# Mutating a minibinder against a colicin D immunity protein domain

The target is a colicin D immunity protein domain-containing protein from Gammaproteobacteria.

Target sequence: MSMVIIDLAKQLTDSSISGKDFTARFFKLWRSERDSGILGRDDKSLGRCLSLMFGLVDSFTDGPKDHPAELTENELKQEISKLLSSYGYI

Starting binder sequence: SPAEAIRATAKQRASDTIDQLEIMLPALKKELAESKASGKLKREVRSLISESERVIKAGRKADTVPSFRKYHALSKGLLKRVFVYYDKLDAAN

Predicted starting complex, target first:
């Protein structure tokens, strides 16, 4: 069940954790769920949300952008908030 | 060492992104098979799947920092396209 990742993302959107802390914990949870086979077996909606979230988190930088497509912490918060809202989690 | 940490990070990012792309392909293939989309859209999706499979295979053979970064970027770009086409196939139903 990937609701742990959704709950973690909510902590980013309410600023309870930093972008750096969120991304590190996101990838650890993502790898754990990948290794246990959970990611490929989520329902369609949750699987899409988590797959889109992967792309956003992978685009995060806490330093100067090397590419226009990279996301600052504030941009990551905004994108994660939009994603969670569009899927009804907030 | 700093060099070992840079390499491990680059390898992990490439591996994670390749794996995410591979996880998405069965869902895309299923949507393609069930879709009432145009022949043109379906051909574009088949081409995307073929390209993704080639990049996954090649990217798993990467063994240098530049090659890890190359295949991370390629896989990330393909992953974005997978979502665009998944949405187009879904909308055609």
């Amino acid at each position: 069940m990937s609701m742990v990742i959704i709950d973690l993302a909510k902590q980013l959107t309410d600023s309870s954790i930093s972008g750096k802390d969120f991304t590190a914990r996101f990838f650890k949870l993502w790898r754990s769920e990948r290794d246990s086979g959970i990611l490929g077996r989520d329902d369609k909606s949750l699987g899409r949300c988590l797959s889109l979230m992967f792309g956003l988190v992978d685009s995060f930088t806490d330093g100067p952008k090397d590419h226009p497509a990279e996301l600052t912490e504030n941009e990551l918060k905004q994108e994660i908030s939009k994603l969670l809202s569009s899927y009804g989690y907030i | 060492s700093p060099a070992e940490a840079i390499r491990a990070t680059a390898k992990q990012r490439a591996s994670d992104t390749i794996d995410q792309l591979e996880i998405m392909l069965p869902a895309l293939k299923k949507e393609l098979a069930e879709s009432k989309a145009s022949g043109k859209l379906k051909r574009e999706v088949r081409s995307l799947i073929s390209e993704s499979e080639r990049v996954i295979k090649a990217g798993r053979k990467a063994d240098t920092v530049p090659s890890f970064r190359k295949y991370h970027a390629l896989s990330k770009g393909l992953l974005k396209r997978v979502f665009v086409y998944y949405d187009k196939l879904d909308a055609a139903n």

All structures here, and all verdicts on whether a mutation helps, harms or preserves binding, are computed rather than measured.

## Round 1: D16->E + L79->V

In binder helix 1, D16 forms salt bridges with target R31 and R34 and lies against W30, R31 and F54. Binder L79, in helix 3, also touches target F54.

The variant shows a large loss of predicted affinity, so the starting sequence remains the working design. No reliable bound arrangement emerges. The longer glutamate may misplace its charge, or valine may leave a gap, but the two effects cannot be separated.

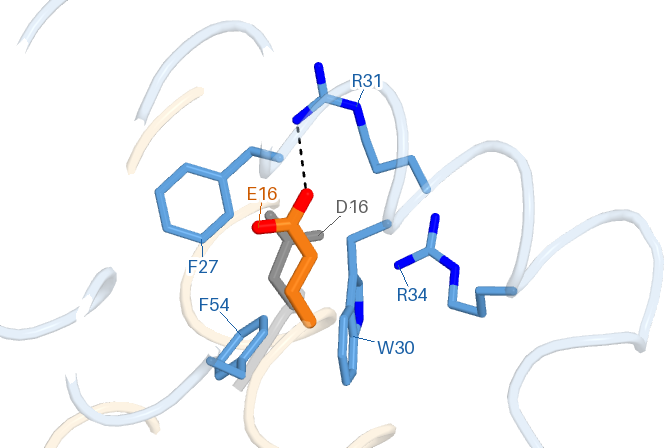
D16->E beside target F27, W30, R31, R34 and F54, with the old side chain gray, the new one orange and target residues blue. Each close-up shows one of several predicted models, with close polar atoms joined by dashes; only those that persist from model to model count as bonds in the text.

## Round 2: Q20->G

Binder Q20, in helix 1, hydrogen-bonds to target W30 and S51 and rests against W30 and F54.

Under Q20->G, interaction with the target is predicted to be strongly disfavoured, and glutamine stays. The binder can no longer be placed with confidence. Glycine removes the side chain's packing and hydrogen bonding together, and probably loosens the helix as well.

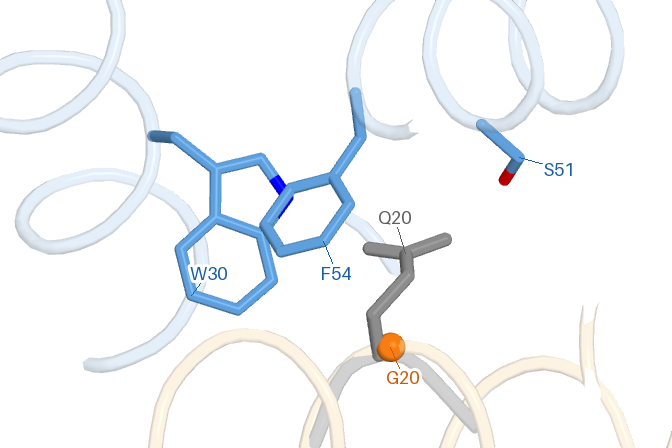
Q20->G laid onto the earlier design's pose, with target W30, S51 and F54.

## Round 3: T17->A + E31->D

Both positions lie in binder helix 1. T17 touches target F54, and E31 forms a salt bridge with target K44.

The pair strengthens modelled binding and enters the working design. Binder A17 still touches target F54, while D31 bridges to target R48 as well as K44. Binder Y86 leaves target K44, and binder D87 gives up its salt bridge with target R48. Aspartate may sit better between the positive charges, and alanine favours a helix more than threonine does, but neither mutation can be credited alone.

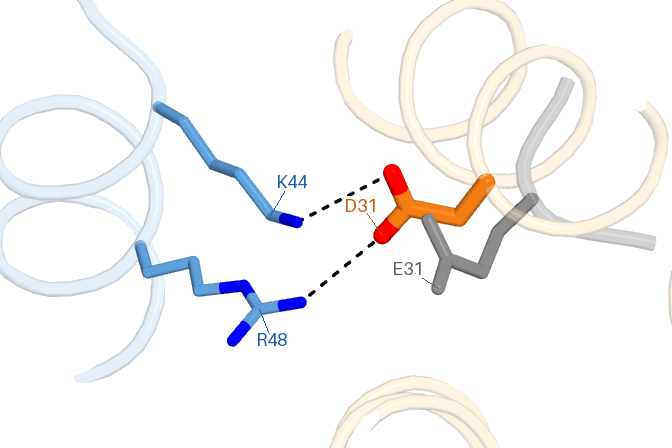
E31->D with target K44 and R48.

## Round 4: A17->I

Binder A17 presents its methyl group to the ring of target F54.

Between the working design and A17->I, neither is clearly the better predicted binder, so alanine stays. Isoleucine also meets target F54, while binder K76 stops packing against target D58. The site seems to accept a larger nonpolar group without rewarding it.

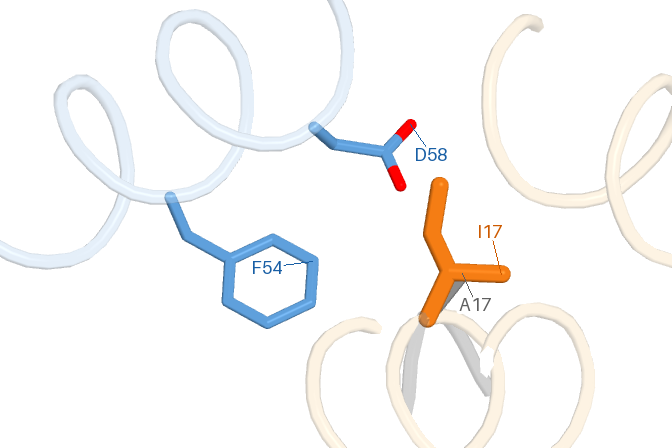
A17->I with target F54 and D58.

## Round 5: A17->G

This mutation removes the methyl group through which binder A17 contacts target F54.

A17->G greatly weakens predicted binding and is set aside. Glycine only grazes target F54. Binder D31 also loses its bridge to target R48, and binder K76 its packing against target D58. Since alanine and isoleucine both serve, the position probably needs some side chain to cover the ring and steady the helix.

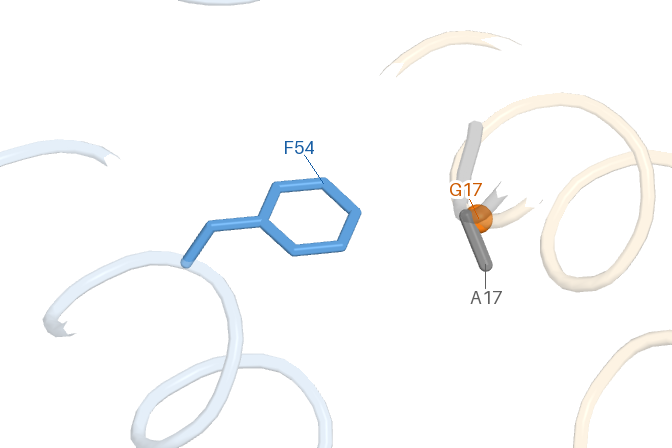
A17->G with target F54.

## Round 6: F83->W

In binder helix 3, F83 lies against target R48, S51 and L52.

Compared with the working design, F83->W produces much looser computed binding and is dropped. Tryptophan contacts target G47, R48 and S51 and hydrogen-bonds to S51, but leaves L52. Binder Y86 and D87 regain their earlier partners, whereas binder M24 loses contact with target S51, D31 its bridge to target R48, and K76 its hydrogen bond to the target G55 backbone. Such widespread changes suggest that the indole is too bulky here.

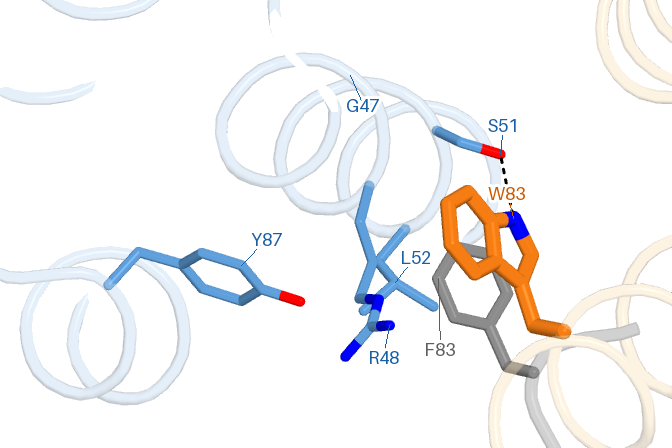
F83->W with target G47, R48, S51, L52 and Y87.

## Round 7: F83->L

Leucine replaces the ring of binder F83, which covers target R48, S51 and L52, with a smaller aliphatic group.

The result is approximate parity in predicted affinity, and F83 is retained. Leucine keeps contact with target S51 and L52 but not R48, whose salt bridge passes from binder D31 to D87. An aromatic ring is apparently not essential at this position.

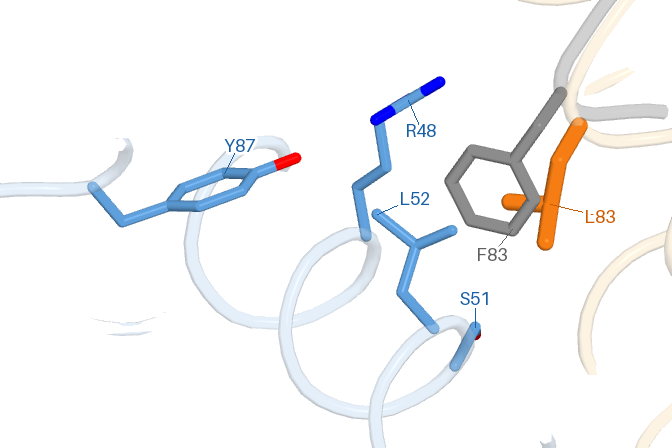
F83->L with target R48, S51, L52 and Y87.

## Round 8: F83->N

Binder F83, with its nonpolar contacts to target R48, S51 and L52, now becomes a small polar amide.

Under F83->N, interaction with the target is expected to be essentially unaffected, so the working design stands. Asparagine hydrogen-bonds to target S51 and touches L52, and target R48 again exchanges binder D31 for D87. The hydrogen bond may compensate for the reduced packing.

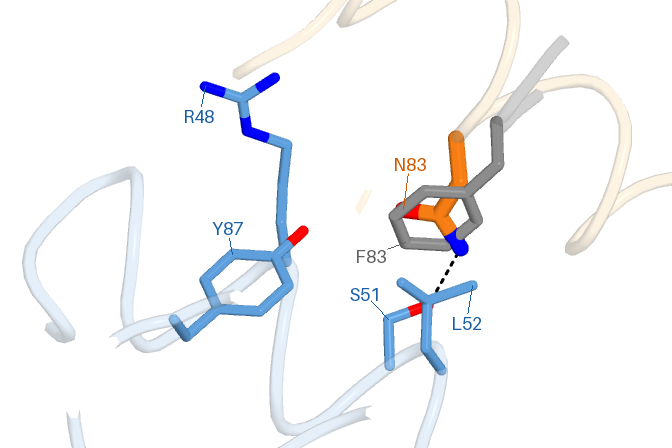
F83->N with target R48, S51, L52 and Y87.

## Round 9: D16->I

Binder D16 sits against target W30 and F54 while pairing its charge with target R31 and R34.

D16->I sharply weakens modelled binding to the target, and aspartate is kept. The variant has no dependable docked structure. Isoleucine could in principle pack against the aromatic rings, but it offers the arginines no countercharge, which is the likely problem.

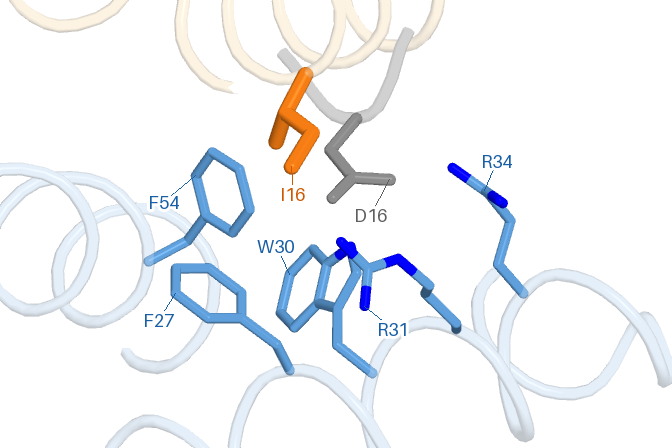
D16->I with target F27, W30, R31, R34 and F54.

## Round 10: Q12->A + D31->G

In binder helix 1, Q12 lies along target R31 and hydrogen-bonds to it. Binder D31 bridges to target K44 and R48.

Of the working design and this variant, the better predicted binder is by far the working design, which is retained. Alanine scarcely reaches target R31, and glycine makes no persistent contact. Target R48 gains a bridge to binder D87 but loses binder F83 and D90. Stripping polar contacts from separate parts of the helix probably explains the loss, though each mutation's share is unknown.

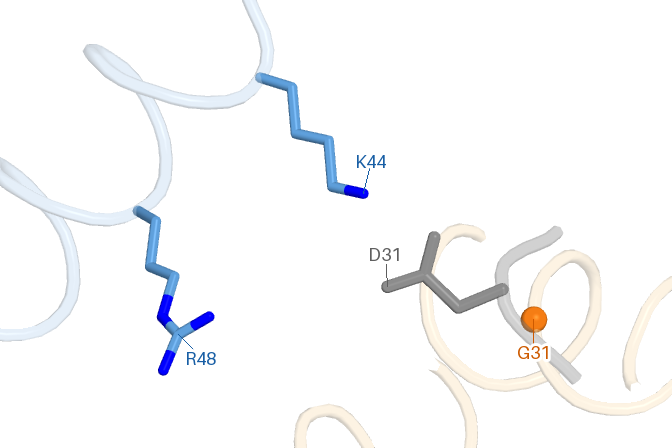
D31->G with target K44 and R48.

## Round 11: Y86->F

Binder Y86, in helix 3, rests on target R48. Phenylalanine keeps the ring and omits the hydroxyl.

Y86->F improves predicted binding and joins the working design. The ring remains on target R48, and binder M24 now touches that arginine too. Removing the hydroxyl may let these nonpolar side chains settle more closely around it.

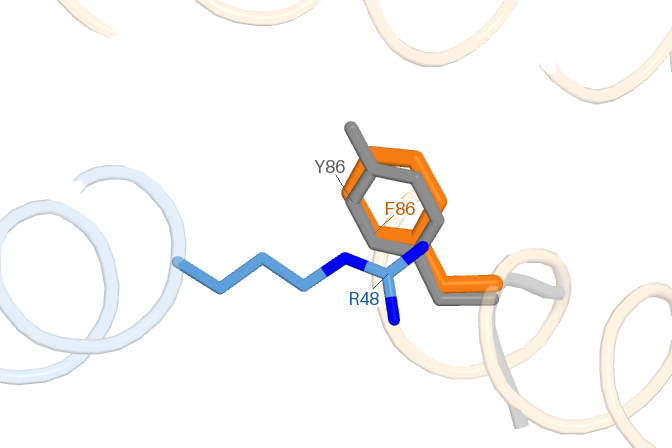
Y86->F with target R48.

## Round 12: F83->H

Binder F83, still against target R48, S51 and L52, is exchanged for a smaller, polar ring.

Relative to the working design, F83->H produces tighter computed binding and is carried forward. Histidine packs against target R48 and L52 and hydrogen-bonds to S51, which loses its hydrogen bond to binder Q20. The new bond alone cannot explain the gain, because tryptophan and asparagine also form it. Histidine may succeed by making it while keeping contact with both R48 and L52, although it is also the only replacement tested alongside binder F86.

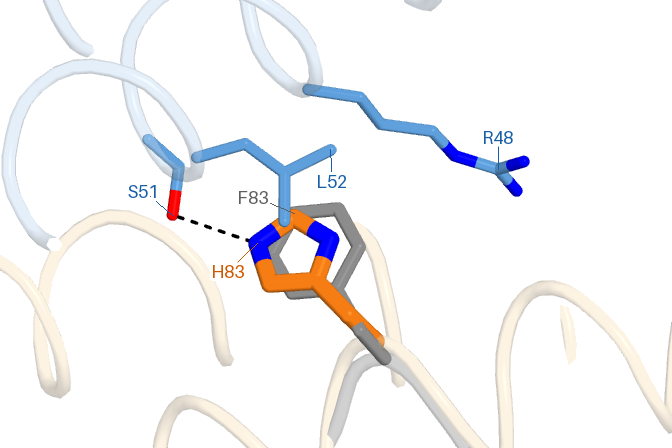
F83->H with target R48, S51 and L52.

## Round 13: I23->K + K76->Y

Binder I23, in helix 1, touches target L39. Binder K76, in helix 3, packs and forms a salt bridge with target D58, and hydrogen-bonds to target S59 and the G55 backbone.

The variant suffers a large loss of predicted affinity and is discarded. The binder shifts on the target. K23 finds no stable partner, while Y76 touches target G55 and D58 and hydrogen-bonds to D58. Binder R13 trades its salt bridge with target D58 for one with E70, and binder D16 leaves target W30 and approaches the like charge of D58. Losing either the nonpolar contact or the charge pair could drive this rearrangement.

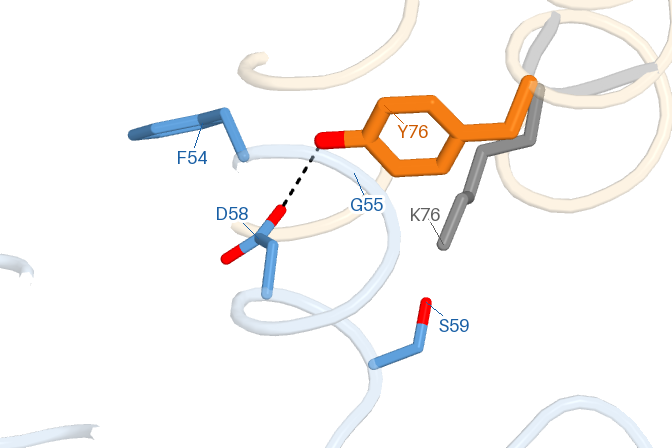
K76->Y with target F54, G55, D58 and S59, the old binder laid onto the new pose.

## Round 14: Q20->V + F86->D

Binder Q20 hydrogen-bonds to target W30 and fits against W30, S51 and F54. Binder F86 covers target R48.

Under this pair, interaction is predicted to be heavily disfavoured, and neither mutation is kept. Valine preserves the packing partners but cannot make the hydrogen bond, and binder D16 loses contact with target W30. Target R48 gains salt bridges to binder D86 and D87 while losing M24 and D31. The new charge pairs apparently cannot make up for the lost hydrogen bond and packing, though either mutation could dominate.

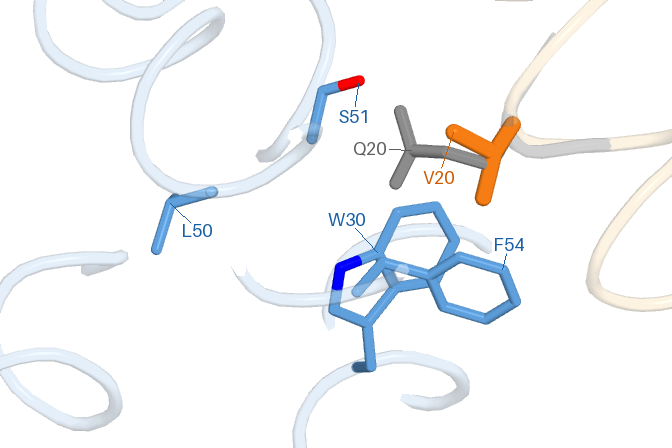
Q20->V with target W30, L50, S51 and F54.

## Round 15: H72->Y

Binder H72, in helix 3, leans on target D58 and hydrogen-bonds to it.

H72->Y leaves modelled binding about unchanged, so histidine stays. Tyrosine reproduces these interactions, and binder I23 adds contact with target R34. Either ring seems an adequate hydrogen-bonding partner for the aspartate.

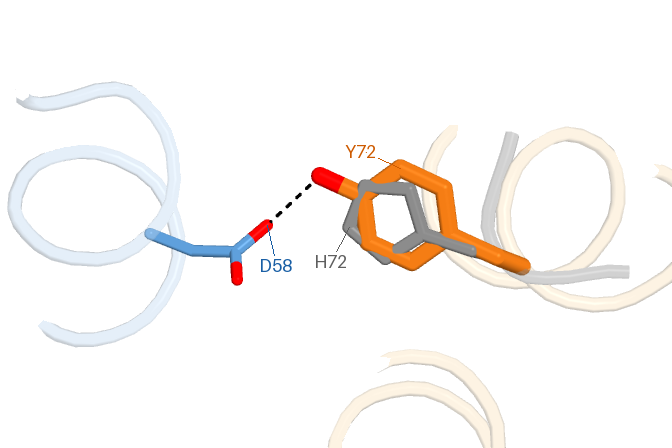
H72->Y with target D58.

## Round 16: M24->Q

Binder M24, in helix 1, stretches across target G47, R48 and S51.

Neither the working design nor M24->Q stands out as the better predicted binder, and methionine remains. Glutamine touches only target S51, but binder Q20 recovers its hydrogen bond to that serine, which may offset the lost packing.

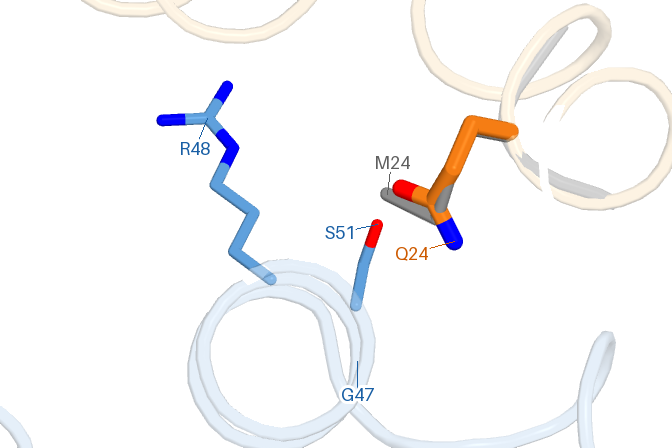
M24->Q with target G47, R48 and S51.

## The resulting design

The best design of the series carries T17->A + E31->D + F83->H + Y86->F. It is predicted to bind far better than the starting sequence, and its interface is modelled with confidence.

Final binder sequence: SPAEAIRATAKQRASDAIDQLEIMLPALKKDLAESKASGKLKREVRSLISESERVIKAGRKADTVPSFRKYHALSKGLLKRVHVYFDKLDAAN

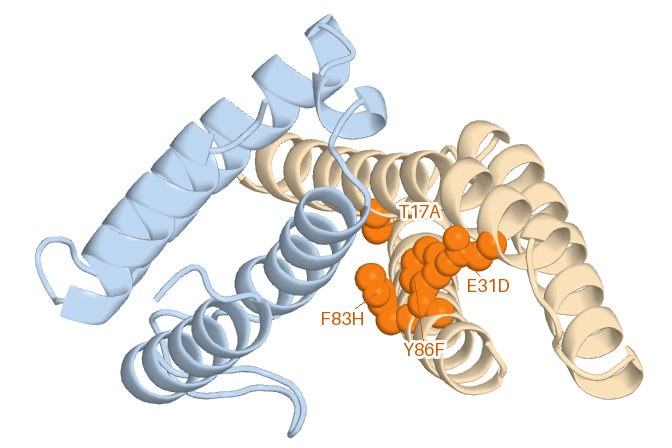
The whole final complex, with the target pale blue, the binder pale orange and the side chains that differ from the start as orange spheres.

## What this target wants from a binder

Along binder helix 1, the predictions favour side chains that match the target's aromatic W30 and F54 and the neighbouring R31 and R34. Aspartate at binder position 16 pairs with the arginines, glutamine at 20 combines packing with a hydrogen bond to target W30, and alanine or isoleucine at 17 covers target F54. Binder Q12 and D31 extend the interface to target R31 and to K44 and R48, respectively, although the evidence for them comes from paired mutations.

Along binder helix 3, the predictions favour phenylalanine over tyrosine at 86, against target R48, and histidine at 83, beside target S51 and L52. Phenylalanine, leucine and asparagine perform about equally at 83. Lysine at 76 complements target D58, and isoleucine at 23 in helix 1 suits target L39, but these are tested only together. There is latitude for histidine or tyrosine at binder position 72, and for methionine or glutamine at 24.

The computed results argue against glycine at binder position 17 or 20, isoleucine at 16 and tryptophan at 83. They also disfavour D16->E + L79->V, conservative though it looks, and combinations that give up established polar contacts and packing, even when new salt bridges appear in exchange.